Interviewer: The target is the HTH-type transcriptional regulator SarZ, from Bacilli.

Target sequence: MEKNIGRLVKKASNQLGREFDQFAKPYDLTGTQMSIIDFLSHDWKEEYFQQDIEKEFNIQRSTTTVLLQRMEKKELIYRQVSQKDARQKSVHLTQKAQDLVAECRSYFQLQEKELEERFSEDEIAIFEKILDYYVKKK

Starting nanobody, numbered sequentially: QLQLVESGGGLVQAGGSLRLSCTASGSSDPMGWFRQGPGKEREFVAVIFRLLGLTYYVDSVKGRFTISRDNAKNTLYLQMNSLKSEDTAVYYCAALVVTRNEEKWYWGKGTRVTVSS

Predicted complex (target, then binder):
Amino acid sequence: MEKNIGRLVKKASNQLGREFDQFAKPYDLTGTQMSIIDFLSHDWKEEYFQQDIEKEFNIQRSTTTVLLQRMEKKELIYRQVSQKDARQKSVHLTQKAQDLVAECRSYFQLQEKELEERFSEDEIAIFEKILDYYVKKK
Amino acid sequence: QLQLVESGGGLVQAGGSLRLSCTASGSSDPMGWFRQGPGKEREFVAVIFRLLGLTYYVDSVKGRFTISRDNAKNTLYLQMNSLKSEDTAVYYCAALVVTRNEEKWYWGKGTRVTVSS
Repeated sequence: MEKNIGRLVKKASNQLGREFDQFAKPYDLTGTQMSIIDFLSHDWKEEYFQQDIEKEFNIQRSTTTVLLQRMEKKELIYRQVSQKDARQKSVHLTQKAQDLVAECRSYFQLQEKELEERFSEDEIAIFEKILDYYVKKK
Repeated sequence: QLQLVESGGGLVQAGGSLRLSCTASGSSDPMGWFRQGPGKEREFVAVIFRLLGLTYYVDSVKGRFTISRDNAKNTLYLQMNSLKSEDTAVYYCAALVVTRNEEKWYWGKGTRVTVSS
């Protein structure tokens, strides 16, 4: 079988996505919804807007709008007029979503731990470098 | 500072059973068991999540080991049945503490399990 690294990356991404969706399903969430909950739970910014989610997850505006509408309907997020710019609405986690943060972060940490058990720091660092190339190329 | 205290390790014949316990000084999520056999790296054994009680196991112990927790007592259990010599290891209780400012794994000192043939 001929090696195709790009195809392997896509296959790996699909597999990881399926596993994460399986983890999220008992919580009545998709993996993407859980990832957004995790993202919004960090203190990286004072306020988060839809565009921050678009950038972080590399998702089109229209898709992100629908995703956030569904999350709002599930009472996972709410929107509020920004204190810094009254023309924009910031995105906030509800208490329901906050209660899920530990579960989501725990899943990611367990996945990181499994990788650390199987591969050396140097191997992981090289892998990370290669993945950064794919994420950041034009 | 979360403290984890394991108990229940010992010597058991192959095919036998053993139950490990781990008491935590506070609430955490998830809690799990890792083990380190002679001359080997520490490996994942099982984990249980607090909110829905979801469990995951390494393939080599599926069907033989059962993880459970009592959240009211902050106590984690590992029921080990049909033990094999390759299950010989020091078993470590582990817990992840997630706060706004910290994501940190805490580890017990371990309890030794020896499975004789």

Designer: All structures and outcomes here are computed, with effects drawn from comparing modelled interfaces rather than from measurement.

Interviewer: With the starting binder as the reference, what does P30→K + L52→D + Y56→T + V98→A do?

Designer: It is predicted to impair binding severely. The original residues touch target S106, P26/Y27, F23 and A102/R105, respectively, while the variant cannot be placed reliably. Losing so much nonpolar surface may be responsible, but no single edit can be blamed.

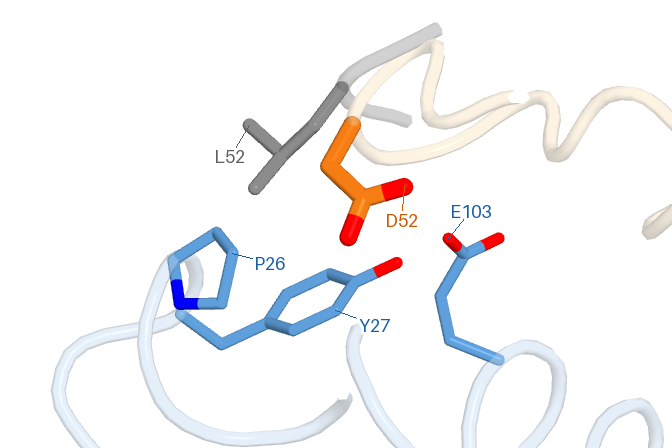
L52→D overlaid on the reference pose near target P26, Y27 and E103, with the old side chain gray, the new one orange and target residues blue. Here and below, any dashes link polar atoms that lie close in one sampled model; the discussion ignores those that don't recur across predictions.

Interviewer: What about P30→D + V47→A + R50→T + L51→D?

Designer: Predicted binding is greatly impaired, with no dependable pose. In the reference, binder P30 meets target S106, V47 meets target L110, and L51 lies against target Y27 and E103, which binder R50 only grazes. The new aspartates may be repelled by that glutamate.

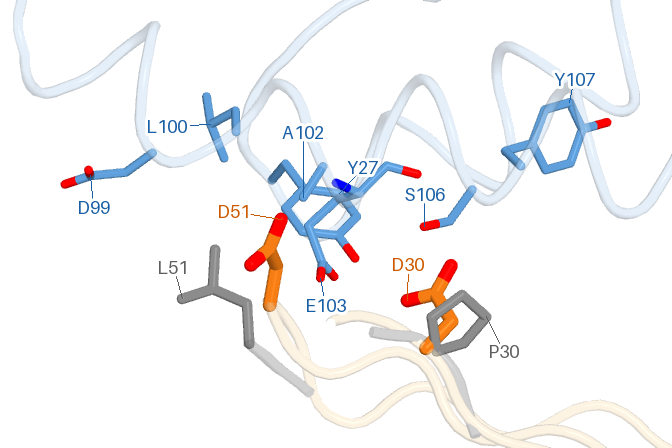
L51→D and P30→D overlaid on the reference pose, with target Y27, D99, L100, A102, E103, S106 and Y107.

Interviewer: And L51→F + Y56→A?

Designer: This pair is also predicted to impair binding sharply, leaving the new contacts uncertain. Phenylalanine may fit poorly against target Y27 and E103, or alanine may leave target F23 uncovered.

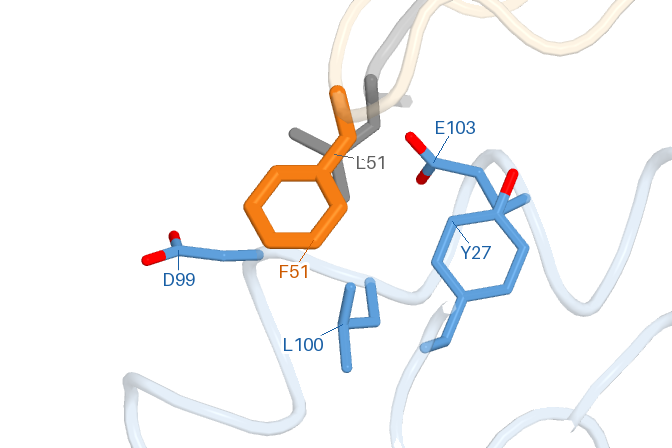
L51→F beside target Y27, D99, L100 and E103.

Interviewer: What happens with S28→T?

Designer: It is predicted to improve binding, and becomes the reference. Neither residue touches the target consistently, so the added methyl group presumably acts indirectly. Binder L51 gains a backbone hydrogen bond to target E103, and binder E103 and W105 gain packing against target Q109 and K113, respectively. Binder D29 no longer sits near the like charge of target E103, although backbone bonds to target S106 and E117 are lost.

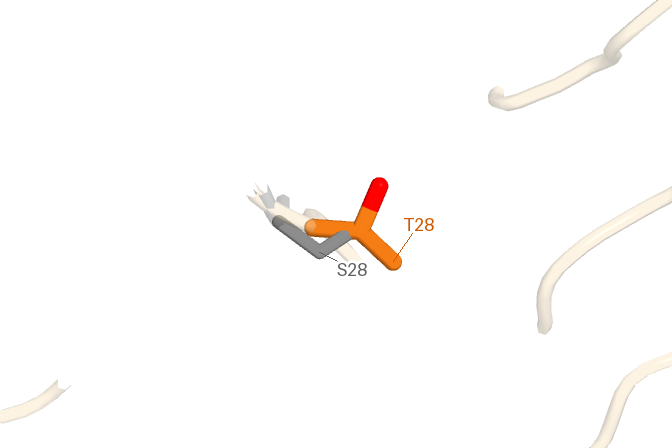
S28→T, with no target residue close enough to draw.

Interviewer: How does W105→Q fare?

Designer: Modelled binding is heavily impaired. The tryptophan rests on target L110 and K113, and with glutamine no reliable pose emerges. Its broad ring probably covers the leucine and the lysine's hydrocarbon stem as a smaller, polar amide cannot.

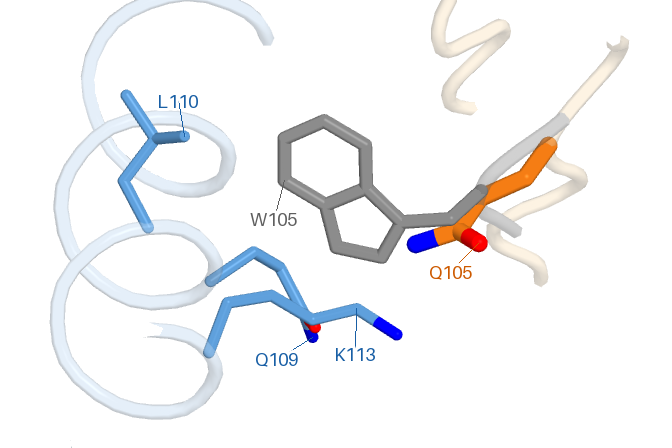
W105→Q with target Q109, L110 and K113.

Interviewer: What of P30→T + L51→S + L54→T + E103→V?

Designer: The combination is predicted to impair binding. Binder T30 gains a hydrogen bond to target S106, but S51 loses target Y27, and T54 touches target F23 instead of P26 and Y27. Binder V103 also gives up the salt bridge to target R105. These losses plausibly outweigh the new bond.

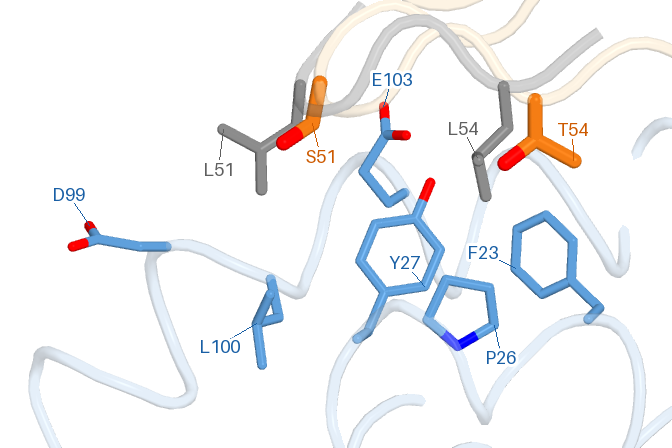
L51→S and L54→T near target F23, P26, Y27 and E103.

Interviewer: And P30→T + Y56→M?

Designer: Predicted binding improves, making this the reference. Threonine keeps proline's packing on target S106 and adds a hydrogen bond, while the flexible methionine reaches target Y107 as well as F23. Either edit could account for the gain.

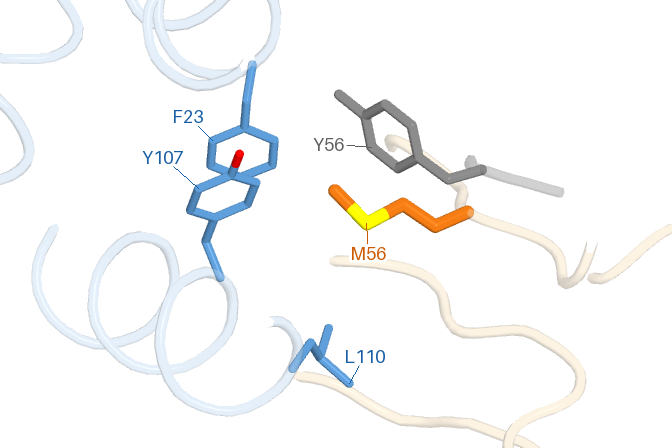
Y56→M beside target F23, Y107 and L110.

Interviewer: What does D29→S + L52→N + L54→W + L96→V do?

Designer: It is expected to impair binding greatly, and has no trustworthy pose. In the reference, binder D29 and L96 touch target A102 and S106, respectively, while binder L52 and L54 cover target P26 and Y27. Polar asparagine and bulky tryptophan may suit those rings poorly.

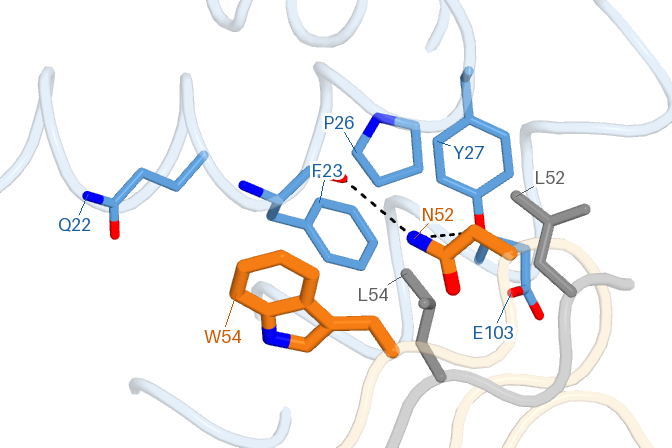
L52→N and L54→W near target Q22, F23, P26, Y27 and E103.

Interviewer: How about R50→K + M56→Y + V98→I + E103→D?

Designer: This variant is predicted to improve binding and takes over as the reference. Binder K50 keeps the backbone bond to target E103, I98 still covers target A102 and R105, and the shorter D103 retains the salt bridge to target R105 and hydrogen bond to Q109. The restored binder Y56 has no stable contact, unlike methionine.

The gains lie elsewhere: binder F34 and R42 now meet target E117, with R42 forming a salt bridge. The contacts do not reveal which edit brings this about.

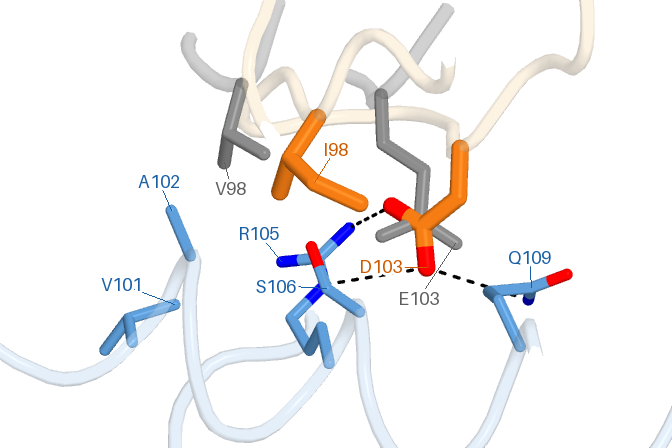
Binder E103→D and V98→I with target V101, A102, R105, S106 and Q109.

Interviewer: What follows from D29→S + N101→G?

Designer: Binding is predicted to be impaired. Binder D29 only brushes target A102 and S106, and serine brushes just A102. Glycine loses asparagine's faint contact with target D43. These small changes explain little, though the accompanying loss of the contacts with target E117 may matter.

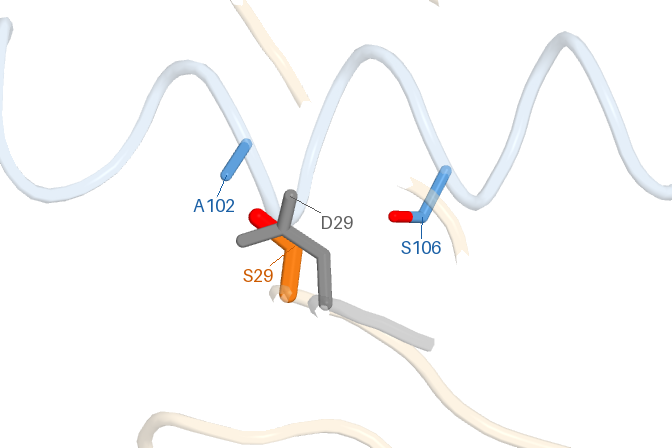
D29→S near target A102 and S106.

Interviewer: And L52→V?

Designer: That edit is predicted to impair binding severely. Leucine spans target P26 and Y27, whereas valine reaches only Y27. Elsewhere, binder R42 loses target E117 and binder F44 loses target L110. Being nonpolar seems insufficient here without leucine's reach and shape.

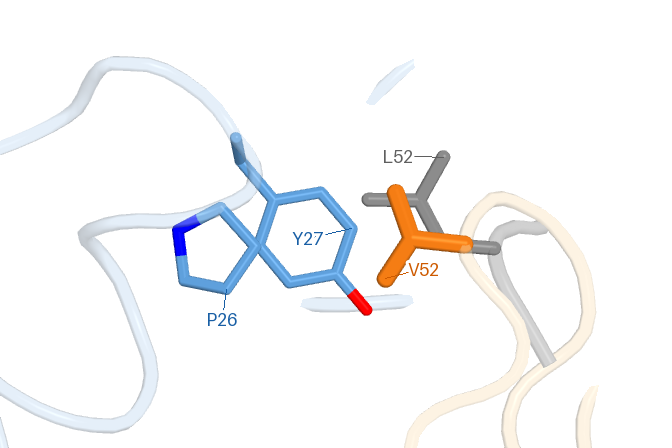
L52→V beside target P26 and Y27.

Interviewer: What about I98→S + W105→S?

Designer: A large impairment of binding is predicted. Binder S98 keeps target A102 but loses R105, and binder S105 loses the tryptophan's hold on target L110 and K113. This fits the W105→Q result, although both smaller side chains may contribute.

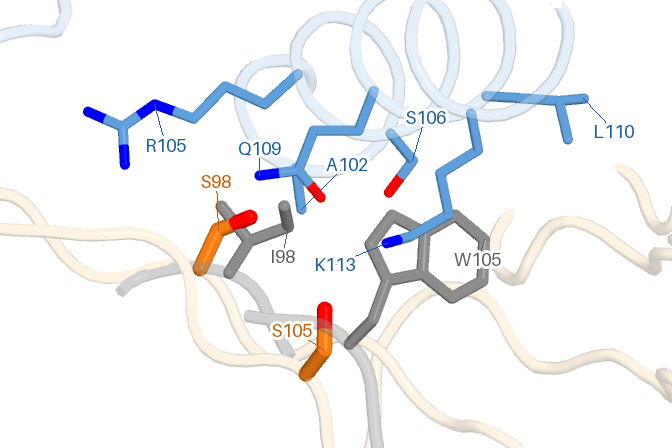
I98→S and W105→S with target A102, R105, S106, Q109, L110 and K113.

Interviewer: How does F49→W + L96→K compare?

Designer: It strongly impairs modelled binding. Tryptophan keeps phenylalanine's contacts with target F23, E103 and Y107, and adds hydrogen bonds to target S106 and the E103 backbone. Lysine trades leucine's packing on target S106 and Q109 for a hydrogen bond to Q109. Its charge may be unwelcome near target R105, and binder F34 and R42 also lose target E117.

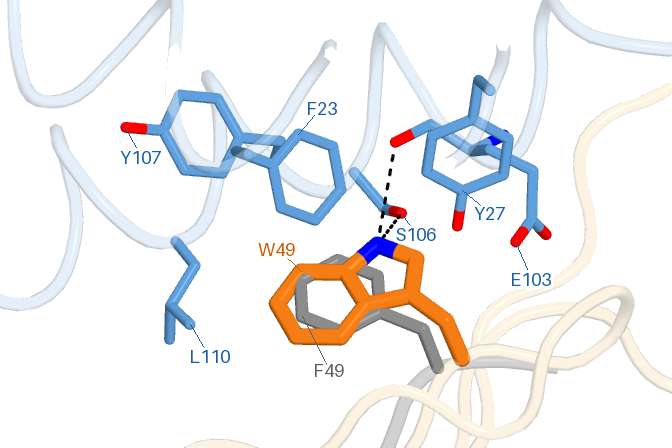
F49→W among target F23, Y27, E103, S106, Y107 and L110.

Interviewer: What happens with D29→F + T99→Y?

Designer: Together they are predicted to impair binding. Phenylalanine rests on target A102, which aspartate hardly reaches, but tyrosine loses threonine's backbone bond to target R105. Binder R42 and F44 also lose target E117 and L110, respectively, so the added packing apparently fails to compensate.

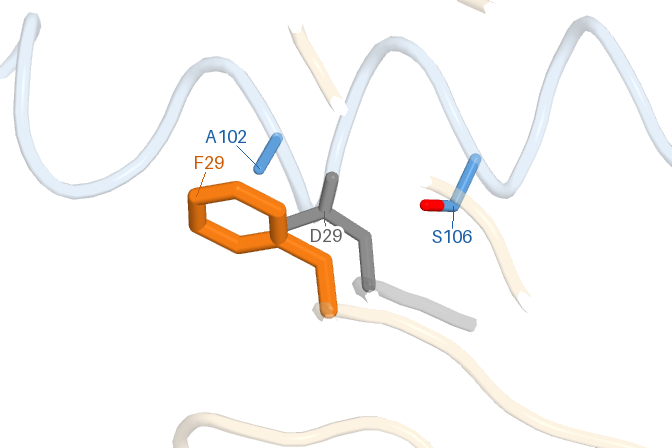
D29→F near target A102 and S106.

Interviewer: And D29→N + F49→W + L96→M + I98→V?

Designer: Predicted binding is impaired. Binder N29 gains packing on target A102, W49 again adds its hydrogen bonds, M96 additionally reaches target R105, and V98 keeps isoleucine's partners. These local contacts do not explain the decline. Both variants with binder W49 lose the salt bridge to target E117, perhaps because the larger ring shifts the fit, but neither isolates that edit.

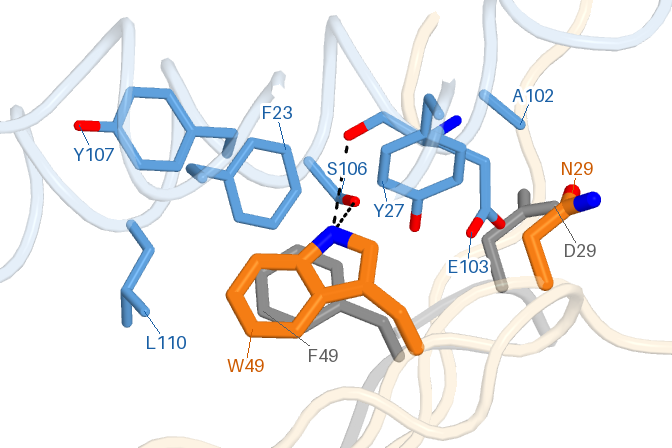
F49→W and D29→N with target F23, Y27, A102, E103, S106, Y107 and L110.

Interviewer: Which design comes out best overall?

Designer: The one carrying S28→T + P30→T + R50→K + V98→I + E103→D, with binder position 56 back to tyrosine. These edits are predicted to improve binding greatly over the start, and the interface is modelled with confidence.

Its sequence: QLQLVESGGGLVQAGGSLRLSCTASGSTDTMGWFRQGPGKEREFVAVIFKLLGLTYYVDSVKGRFTISRDNAKNTLYLQMNSLKSEDTAVYYCAALVITRNEDKWYWGKGTRVTVSS

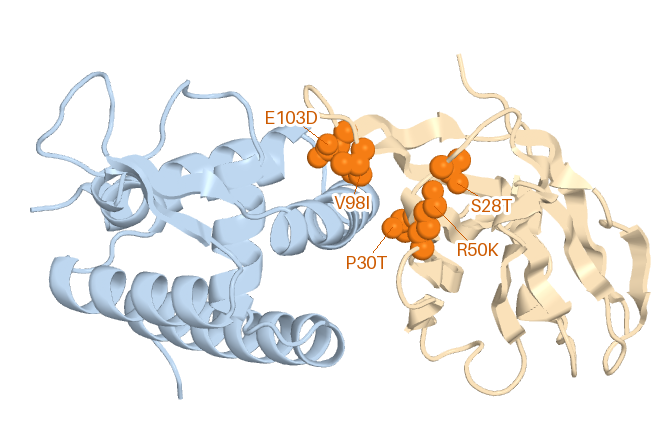
The whole final complex, with the target pale blue, the binder pale orange and side chains that differ from the start as orange spheres.

Interviewer: What does this target want from a binder?

Designer: The predictions favor well-fitted nonpolar side chains along its helices. Single edits give the clearest support to binder L52 on target P26 and Y27, and binder W105 on target L110 and K113. The best design also places binder L51 and L54 against target Y27, F49 against target F23 and Y107, L96 against target S106 and Q109, and I98 against target A102 and R105.

Around that packing, the favored polar partners are binder T30 for target S106, an acid at binder 103 for target R105, and binder R42 and R100 for target E117 and D43, though none is examined alone. Threonine at binder 28 appears to help indirectly.

The predictions argue against shortening binder L52 or making W105 smaller and polar, and, less directly, against putting charged or polar residues in place of the interface leucines. Extra bulk or hydrogen bonds are not favored when contacts elsewhere give way.